The target was ferredoxin:thioredoxin reductase from Oceanispirochaeta, or possibly one domain of it. The site combined a helical surface with neighbouring loops and offered a mix of charged, aromatic and sulfur-containing side chains.

Target sequence: MGRKTREDVQLFLEAVSKKQGLILNNDKDHVDSIADGLMEMYNSLGYFNCPCREAWGDRKKDRDIICPCSYCEMDVQEYGQCYCGLFVSEDSQDKELGSIPDRRDDELYP

Starting binder, a 64-residue miniprotein: QKHVVFFIVEPGGRTQIFVSREGVSEEEIEEYRRLAEEKGYKVIIFNIPDQILERLRERLRRRQ

Co-folded model of the target and the binder:
């Protein structure tokens, strides 16, 4: 696996946004922080694991939290944002984001 | 200031997470990385926004 740069992560996020119809958060500082985490996850694990969740470090066990995680669309629809706050609903854009519950089952964590 | 420190400990596949209240300097990150690599561990360290840190802290308290 080659290393990824912050530019690579940005392109990845924009591709996810376009492909899945997800709206990327306008808060550049927030997105930058999470993207840095995604870069570090990829360069350590070989896949863009969720930087806001504990990882197994095993692709099969982490599959549901590889960005975009399996919970993202439901969380955006229900709460206006995904767990990391990368993607938001149109109505939540440019608003102060609160916390949301973690939809991932505790049994799936290490 | 918004900082989170993560560690992944190998071999054995066990993951450990540490959270810093004020984050870590680049110098500290490199020192942790060097020590971990010397022992065959992988280390992931990055900063995280306060909003996400609150979510992560709640989870870590339940896991510790």

The structures and binding outcomes were all in silico predictions drawn from a model, and none was measured. Each variant was made from the best design up to that point, the parent sequence, and compared with it.

The run began with valine in place of the binder's Ile45, a third-strand residue that only grazed the target's Glu40. Relative to the parent sequence, this made a better predicted binder, and it was kept. Valine grazed Glu40 too, so the contacts did not explain the gain.

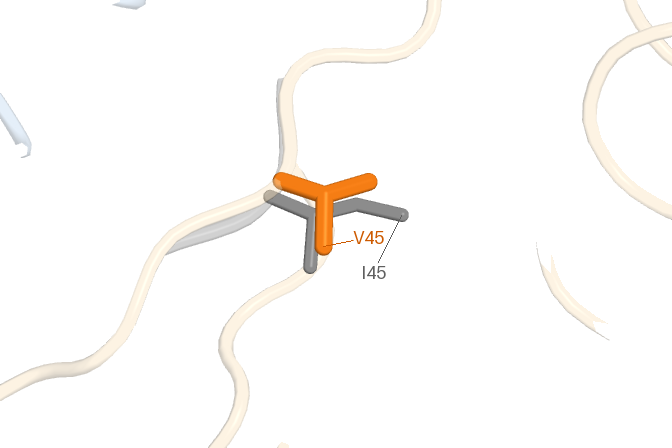
Valine in place of Ile45, with the old side chain gray and the new one orange; target residues, blue in these close-ups, were too distant to be drawn. The close-ups each come from a single predicted structure, whose polar contacts are dashed; a bond that most other predictions lack is treated as absent in the text.

Next came methionine in place of Arg55 on the binder's second helix, where the arginine hydrogen-bonded to the target's Gln81 and the backbone of Tyr83 and Gly98. The prediction placed this variant above the parent sequence, and it was carried forward. Methionine packed against the target's Tyr83 and Ser99, while the binder's Arg59 gained a hydrogen bond to the backbone of target Cys52, which may have offset the lost bonds.

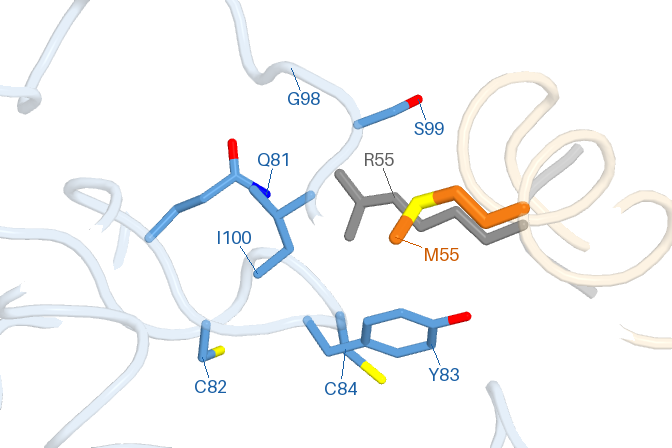
Methionine in place of Arg55, near the target's Gln81, Tyr83, Gly98 and Ser99.

One variant combined methionine in place of Asn47 with lysines in place of Arg62 and Arg63. The asparagine brushed the target's Ser33, and the helical arginines formed salt bridges with its Asp106 and Glu54, respectively. The computed verdict was worse. Met47 stayed marginal and Lys63 kept its bridge, but Lys62 had no stable partner, one plausible cost among the edits.

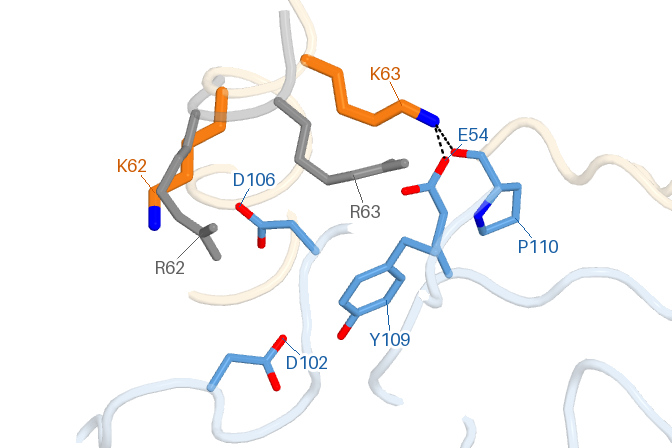
Lysines in place of Arg62 and Arg63, near the target's Glu54, Asp106 and Tyr109.

Phenylalanine in place of Arg59 changed a helical residue that bridged to the target's Glu54 and Asp102 and hydrogen-bonded to Cys52, Tyr83 and Tyr109. The edit was predicted to disfavor complex formation. The ring packed on the target's Glu54 and Tyr109, apparently too little in this setting to repay the polar network.

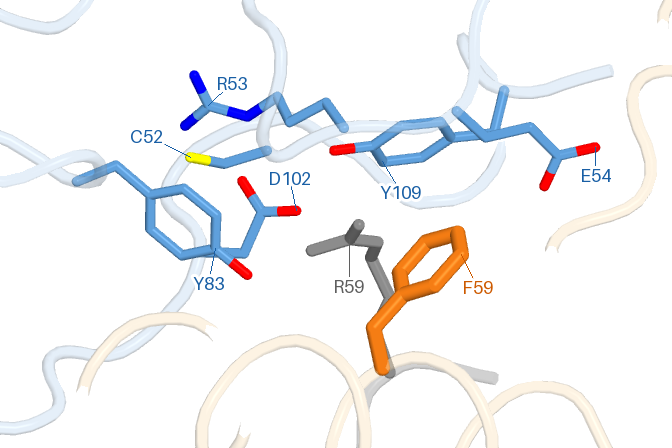
Phenylalanine in place of Arg59, among the target's Cys52, Glu54, Tyr83, Asp102 and Tyr109.

Valine in place of Phe46 shortened a third-strand side chain that lay on the target's Gly37 and Pro51. Against the parent sequence, the variant lost on predicted affinity. Valine reached only Gly37. A glycine leaves room on a helix surface, and valine was probably too short to fill it.

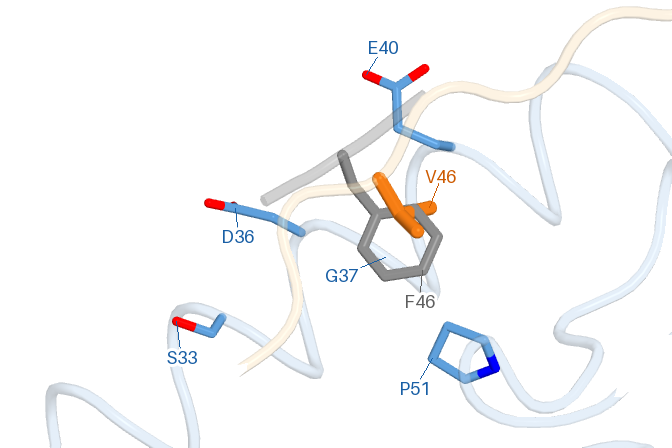
Valine in place of Phe46, facing the target's Gly37 and Pro51.

Aspartate in place of Pro49 came together with arginine in place of Met55. The loop proline rested on the target's His30, Ser33 and Ile34, and the methionine on Tyr83 and Ser99. The pair seemed to help modelled binding greatly and was adopted. Asp49 hydrogen-bonded to the target's His30, Arg55 recovered its bonds to Gln81, Tyr83 and Gly98, and the binder's Gln51 reached target Asp27. Since arginine had earlier trailed methionine, the aspartate or the combination was the likelier source of the gain.

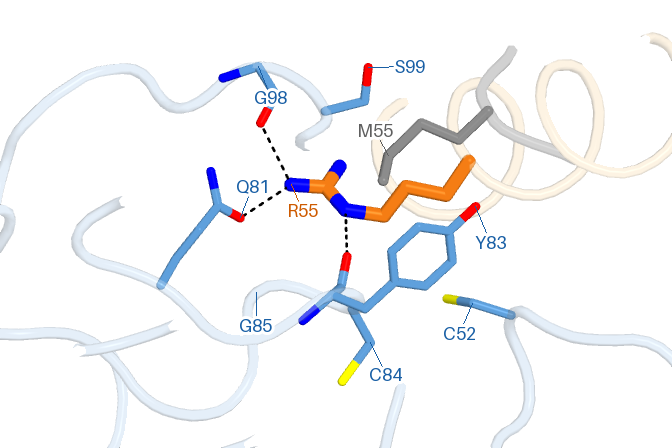
Arginine in place of Met55, near the target's Gln81, Tyr83, Cys84 and Gly98.

Glutamine in place of Ile48 altered a third-strand residue with no lasting target contact. Relative to the parent sequence, it made a far poorer predicted binder. The model could not place the binder reliably. Perhaps the isoleucine supported the binder's own fold just ahead of the Asp49 loop.

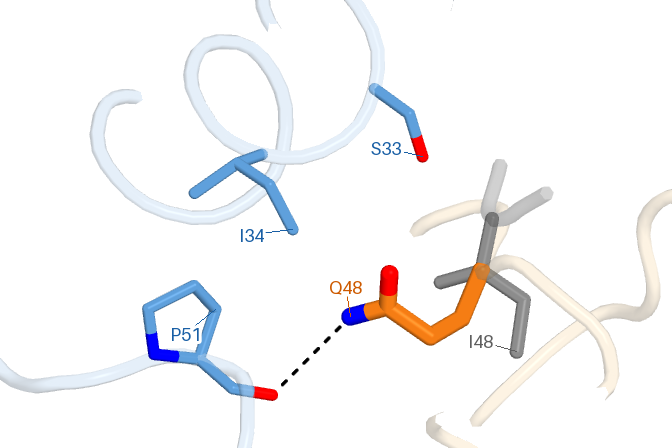
Glutamine in place of Ile48, with the target's Ser33, Ile34 and Pro51.

Tyrosine in place of Phe7 was paired with leucine in place of Lys42. On the first strand, the phenylalanine packed against the target's Met41; on the third, the lysine hydrogen-bonded to the backbone of target Ser44. The prediction put this variant below the parent sequence. Tyr7 added bonds to the backbone of the target's Pro51 and Arg53, while Leu42 merely packed on Ser44. Losing the lysine's bond may have mattered, though neither edit was isolated.

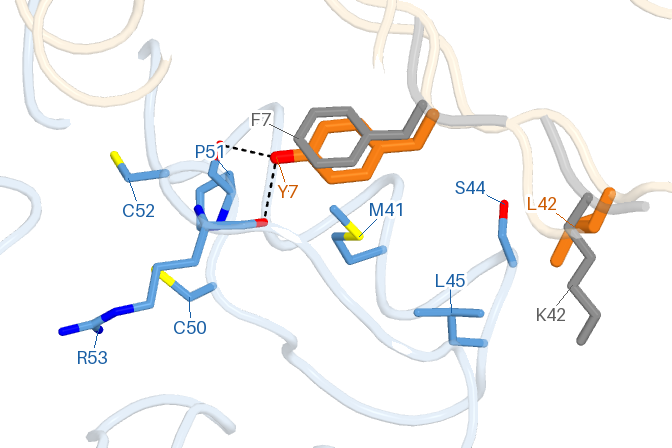
Tyrosine in place of Phe7 and leucine in place of Lys42, near the target's Met41, Ser44, Pro51 and Arg53.

Tyrosine in place of Phe7 was then tried with methionine in place of Phe46. Both rings touched the target's Met41, and Phe46 also covered Gly37, Glu40 and Pro51. The computed call was better, and both edits were retained. Tyr7 hydrogen-bonded to the backbone of the target's Arg53 and Ala55, while Met46 still covered Gly37, Glu40 and Met41. A long, flexible neighbour may have let the hydroxyl settle, but the credit belonged to the pair.

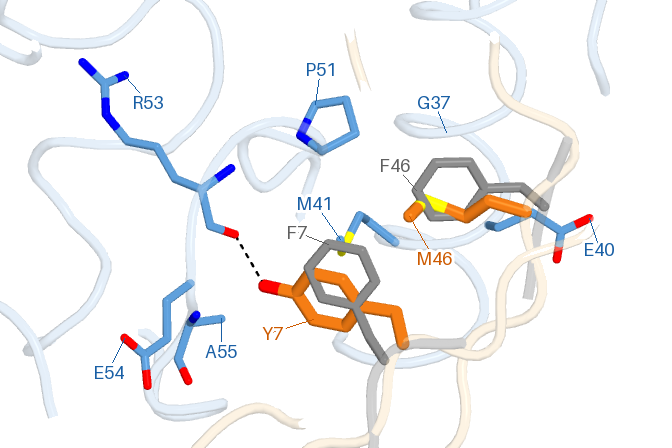
Methionine in place of Phe46 and tyrosine in place of Phe7, near the target's Gly37, Met41, Arg53 and Ala55.

Methionine in place of the binder's Glu54 changed a second-helix residue without a consistent target partner. It was predicted to leave complex formation essentially unaffected and was not kept. The methionine found the target's Ser99, a contact that seemed to add little alone.

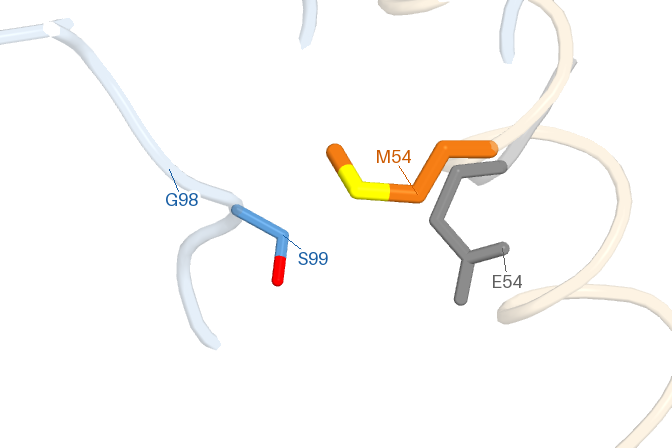
Methionine in place of the binder's Glu54, beside the target's Gly98 and Ser99.

Proline in place of Asp49 accompanied phenylalanine in place of Arg59. The aspartate hydrogen-bonded to the target's His30 and Ser33, and the arginine now bridged to Glu54 and Asp106. The variant lost heavily on predicted affinity. The pose shifted, with Pro49 only resting on the target's Ser33 and Phe59 on Arg53, Glu54 and Tyr109. Giving up both polar anchors was the likely cost.

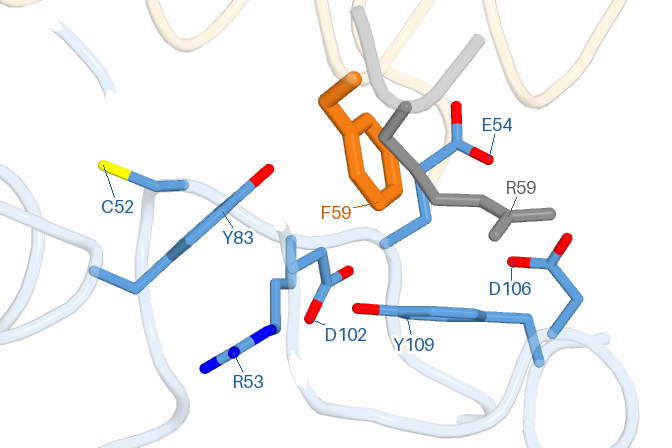
Phenylalanine in place of Arg59, near the target's Arg53, Glu54, Asp106 and Tyr109.

Arginine in place of Met46 was combined with serine in place of Asp49, changing the residue over the target's Gly37, Glu40 and Met41 and the one bonded to His30 and Ser33. Together they seemed to hurt modelled binding badly. In a shifted pose, Arg46 bonded to the backbone of the target's Pro51, and Ser49 hardly reached Ser33. Either the charge on a packing surface or the lost His30 bond could have been responsible.

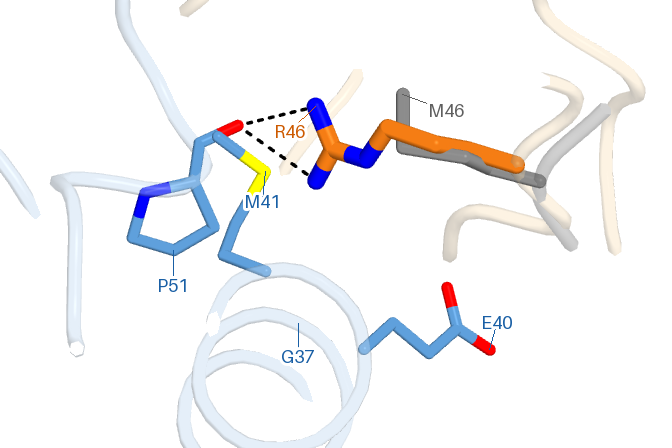
Arginine in place of Met46, with the old binder laid onto the new pose, near the target's Gly37, Glu40, Met41 and Pro51.

Another variant had proline in place of Gly13 and leucine in place of Arg55. The second-strand glycine skimmed the target's Glu54 to Trp56 and Pro110, while the arginine bonded to Gln81 and the Tyr83 backbone. This made a poorer predicted binder than the parent sequence. Pro13 only skimmed the target's Pro110, and Leu55 packed on Cys52 and Tyr83 without hydrogen bonds. Short, branched leucine may have fitted poorly, though the proline could also have strained its strand.

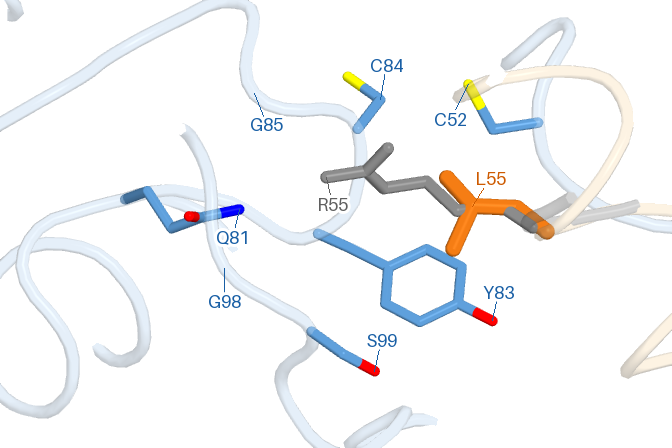
Leucine in place of Arg55, near the target's Cys52, Gln81 and Tyr83.

Leucine in place of Lys42, which now packed on the target's Leu45, was tried with proline in place of Asp49 and phenylalanine in place of Arg59, the partners of target His30 and Ser33 and of Glu54 and Asp106. The prediction placed the variant far below the parent sequence. Leu42 scarcely met the target's Ser44 and the pose shifted. The same polar anchors were missing as before, probably with the same effect.

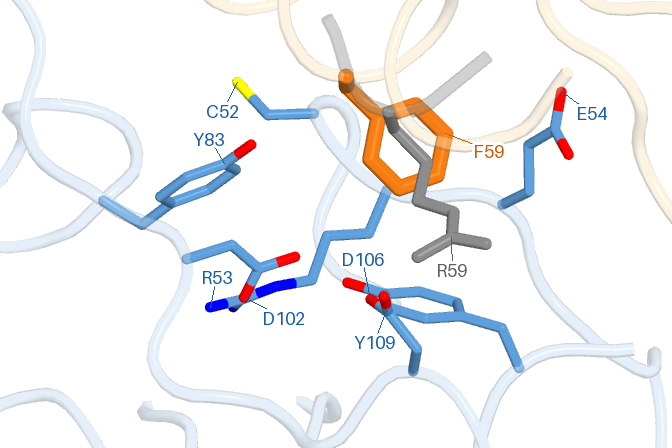
Phenylalanine in place of Arg59, with the target's Glu54, Asp102, Asp106 and Tyr109.

Histidine in place of Val9 came with glutamine in place of Arg63. The first-strand valine lightly touched the target's Ala55 to Gly57, and the arginine formed a salt bridge with its Glu54. The computed verdict was much worse. His9 packed on the target's Trp56 and bonded to its backbone, but neutral Gln63 made only glancing contacts. The lost bridge or crowding by histidine might have explained it.

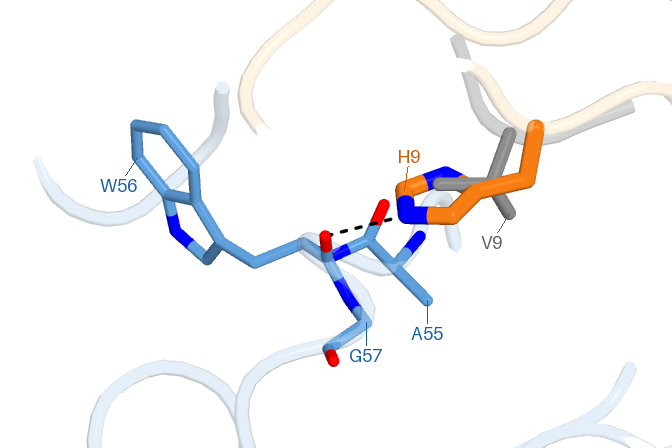
Histidine in place of Val9, beside the target's Ala55, Trp56 and Gly57.

On the binder's second helix, methionines in place of Ile52 and Glu54 joined phenylalanine in place of Arg59. The isoleucine packed on the target's Ser33, Ile34 and Cys52, the glutamate had no firm contact, and the arginine bridged to target Glu54 and Asp106. The set was predicted to favor complex formation and became the parent sequence. The pose shifted: Met52 reached the target's Pro51, Met54 its Gly98, and Phe59 lay against Arg53, Glu54, Tyr83 and Tyr109. The binder's Arg14 also paired backbones with target Trp56. Neither Met54 nor Phe59 had helped alone, so the repacked helix may have given the ring a better seat.

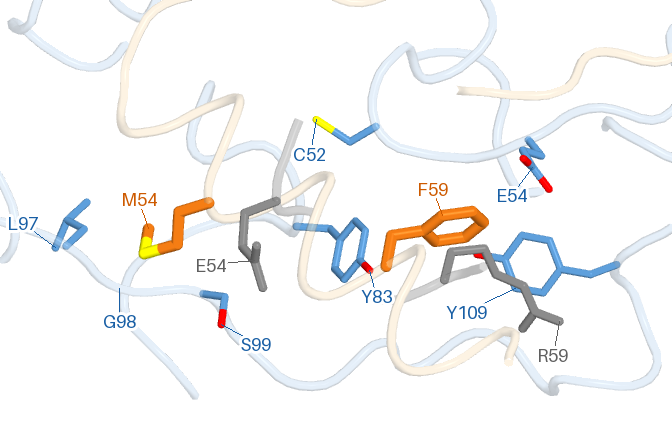
Phenylalanine in place of Arg59 and methionine in place of the binder's Glu54, near the target's Tyr83, Gly98 and Tyr109.

Arginines in place of Met46 and Phe59 followed, replacing the methionine over the target's Asp36, Gly37 and Glu40 and the ring against its Tyr83 and Tyr109. The variant lost to the parent sequence on predicted affinity. Arg46 bridged to the target's Asp36, and Arg59 to Glu54, Asp102 and Asp106, but the binder's Thr15 and Ile17 lost hydrogen bonds to target Ala55 and Glu54. Exposed salt bridges may have been poor compensation for those bonds and the packing.

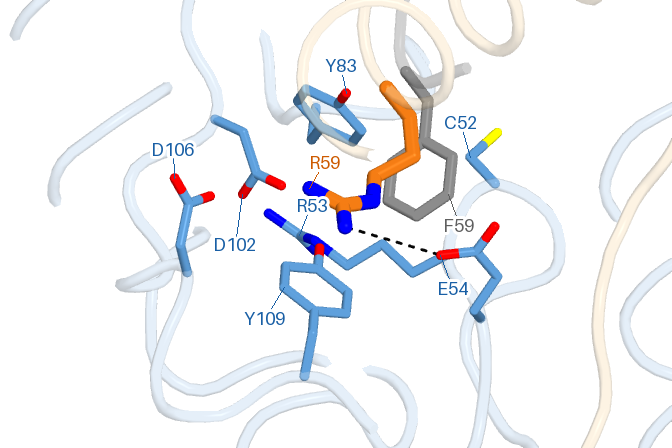
Arginine in place of Phe59, among the target's Glu54, Tyr83, Asp102, Asp106 and Tyr109.

Proline in place of Gly12, lysine in place of Asp49 and aspartate in place of Glu58 were made together. The loop glycine grazed the target's Trp56 and Gly57, Asp49 bonded to His30 and Ser33 despite lying near Asp27, and the helical glutamate packed on Ser99. The edits seemed to hurt modelled binding severely. No dependable pose emerged to explain why, although every variant that gave up Asp49 had fared badly.

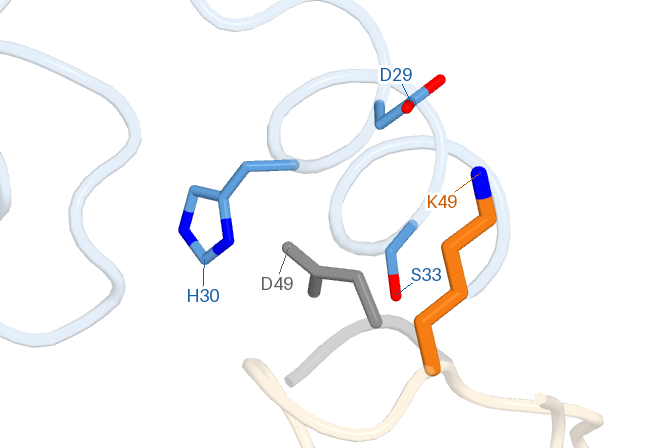
Lysine in place of Asp49, near the target's Asp29, His30 and Ser33.

Leucine in place of Arg55 was also tried alone, where the arginine bonded to the target's Gln81 and the backbone of Tyr83 and Gly98. Relative to the parent sequence, it made a poorer predicted binder. Leu55 kept only the packing on target Cys84. Because methionine had worked here earlier, leucine probably lacked reach as well as hydrogen bonds.

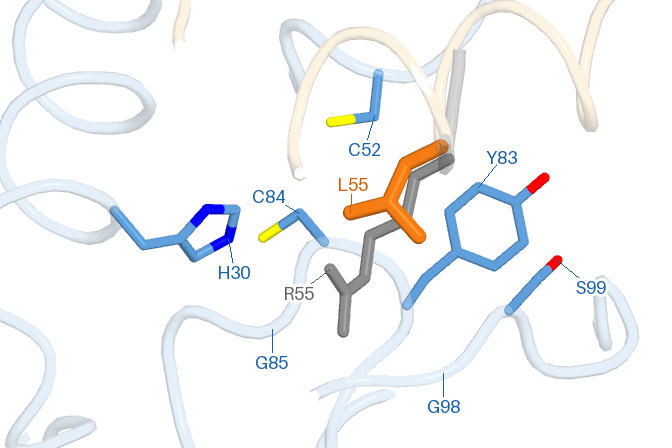
Leucine in place of Arg55, near the target's Tyr83, Cys84 and Gly98.

The best design overall was the variant that introduced Met52, Met54 and Phe59, and it also carried Tyr7, Val45, Met46 and Asp49. Its modelled interface was confident, and it was predicted to bind far better than the starting binder.

Final sequence: QKHVVFYIVEPGGRTQIFVSREGVSEEEIEEYRRLAEEKGYKVIVMNIDDQMLMRLREFLRRRQ

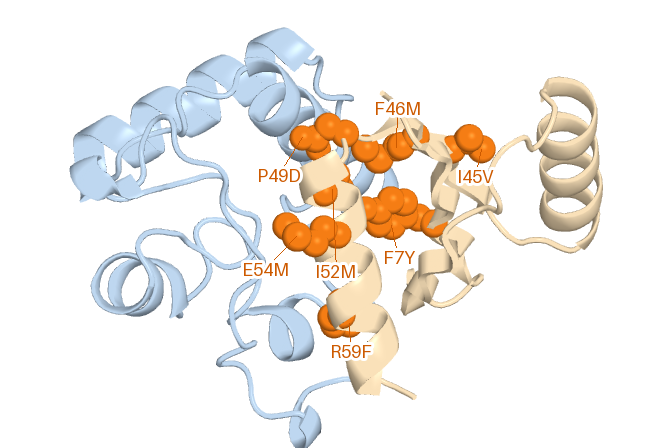
The whole final complex, with the target pale blue, the binder pale orange and side chains that differ from the start as orange spheres.

Against the target's helical surface, the predictions favored aspartate at binder position 49, bonding to His30 and Ser33, and a sizeable nonpolar residue at 46, over Gly37. Methionine there worked alongside tyrosine at 7, whose hydroxyl reached the target's loop backbone, while the binder's second strand bonded along target Glu54 to Trp56. On the second helix, they favored a long side chain at 55, with arginine able to bond to the target's Gln81, Tyr83 and Gly98. Position 59, by the target's Tyr109, suited arginine, or phenylalanine when methionines occupied 52 and 54.

The predictions argued against glutamine at 48, valine at 46 and leucine at 55, each tested alone. On evidence from combined edits only, they also disfavored replacing Asp49, Lys42 or the arginines at 62 and 63, and putting arginine at 46, histidine at 9 or proline at 12 or 13.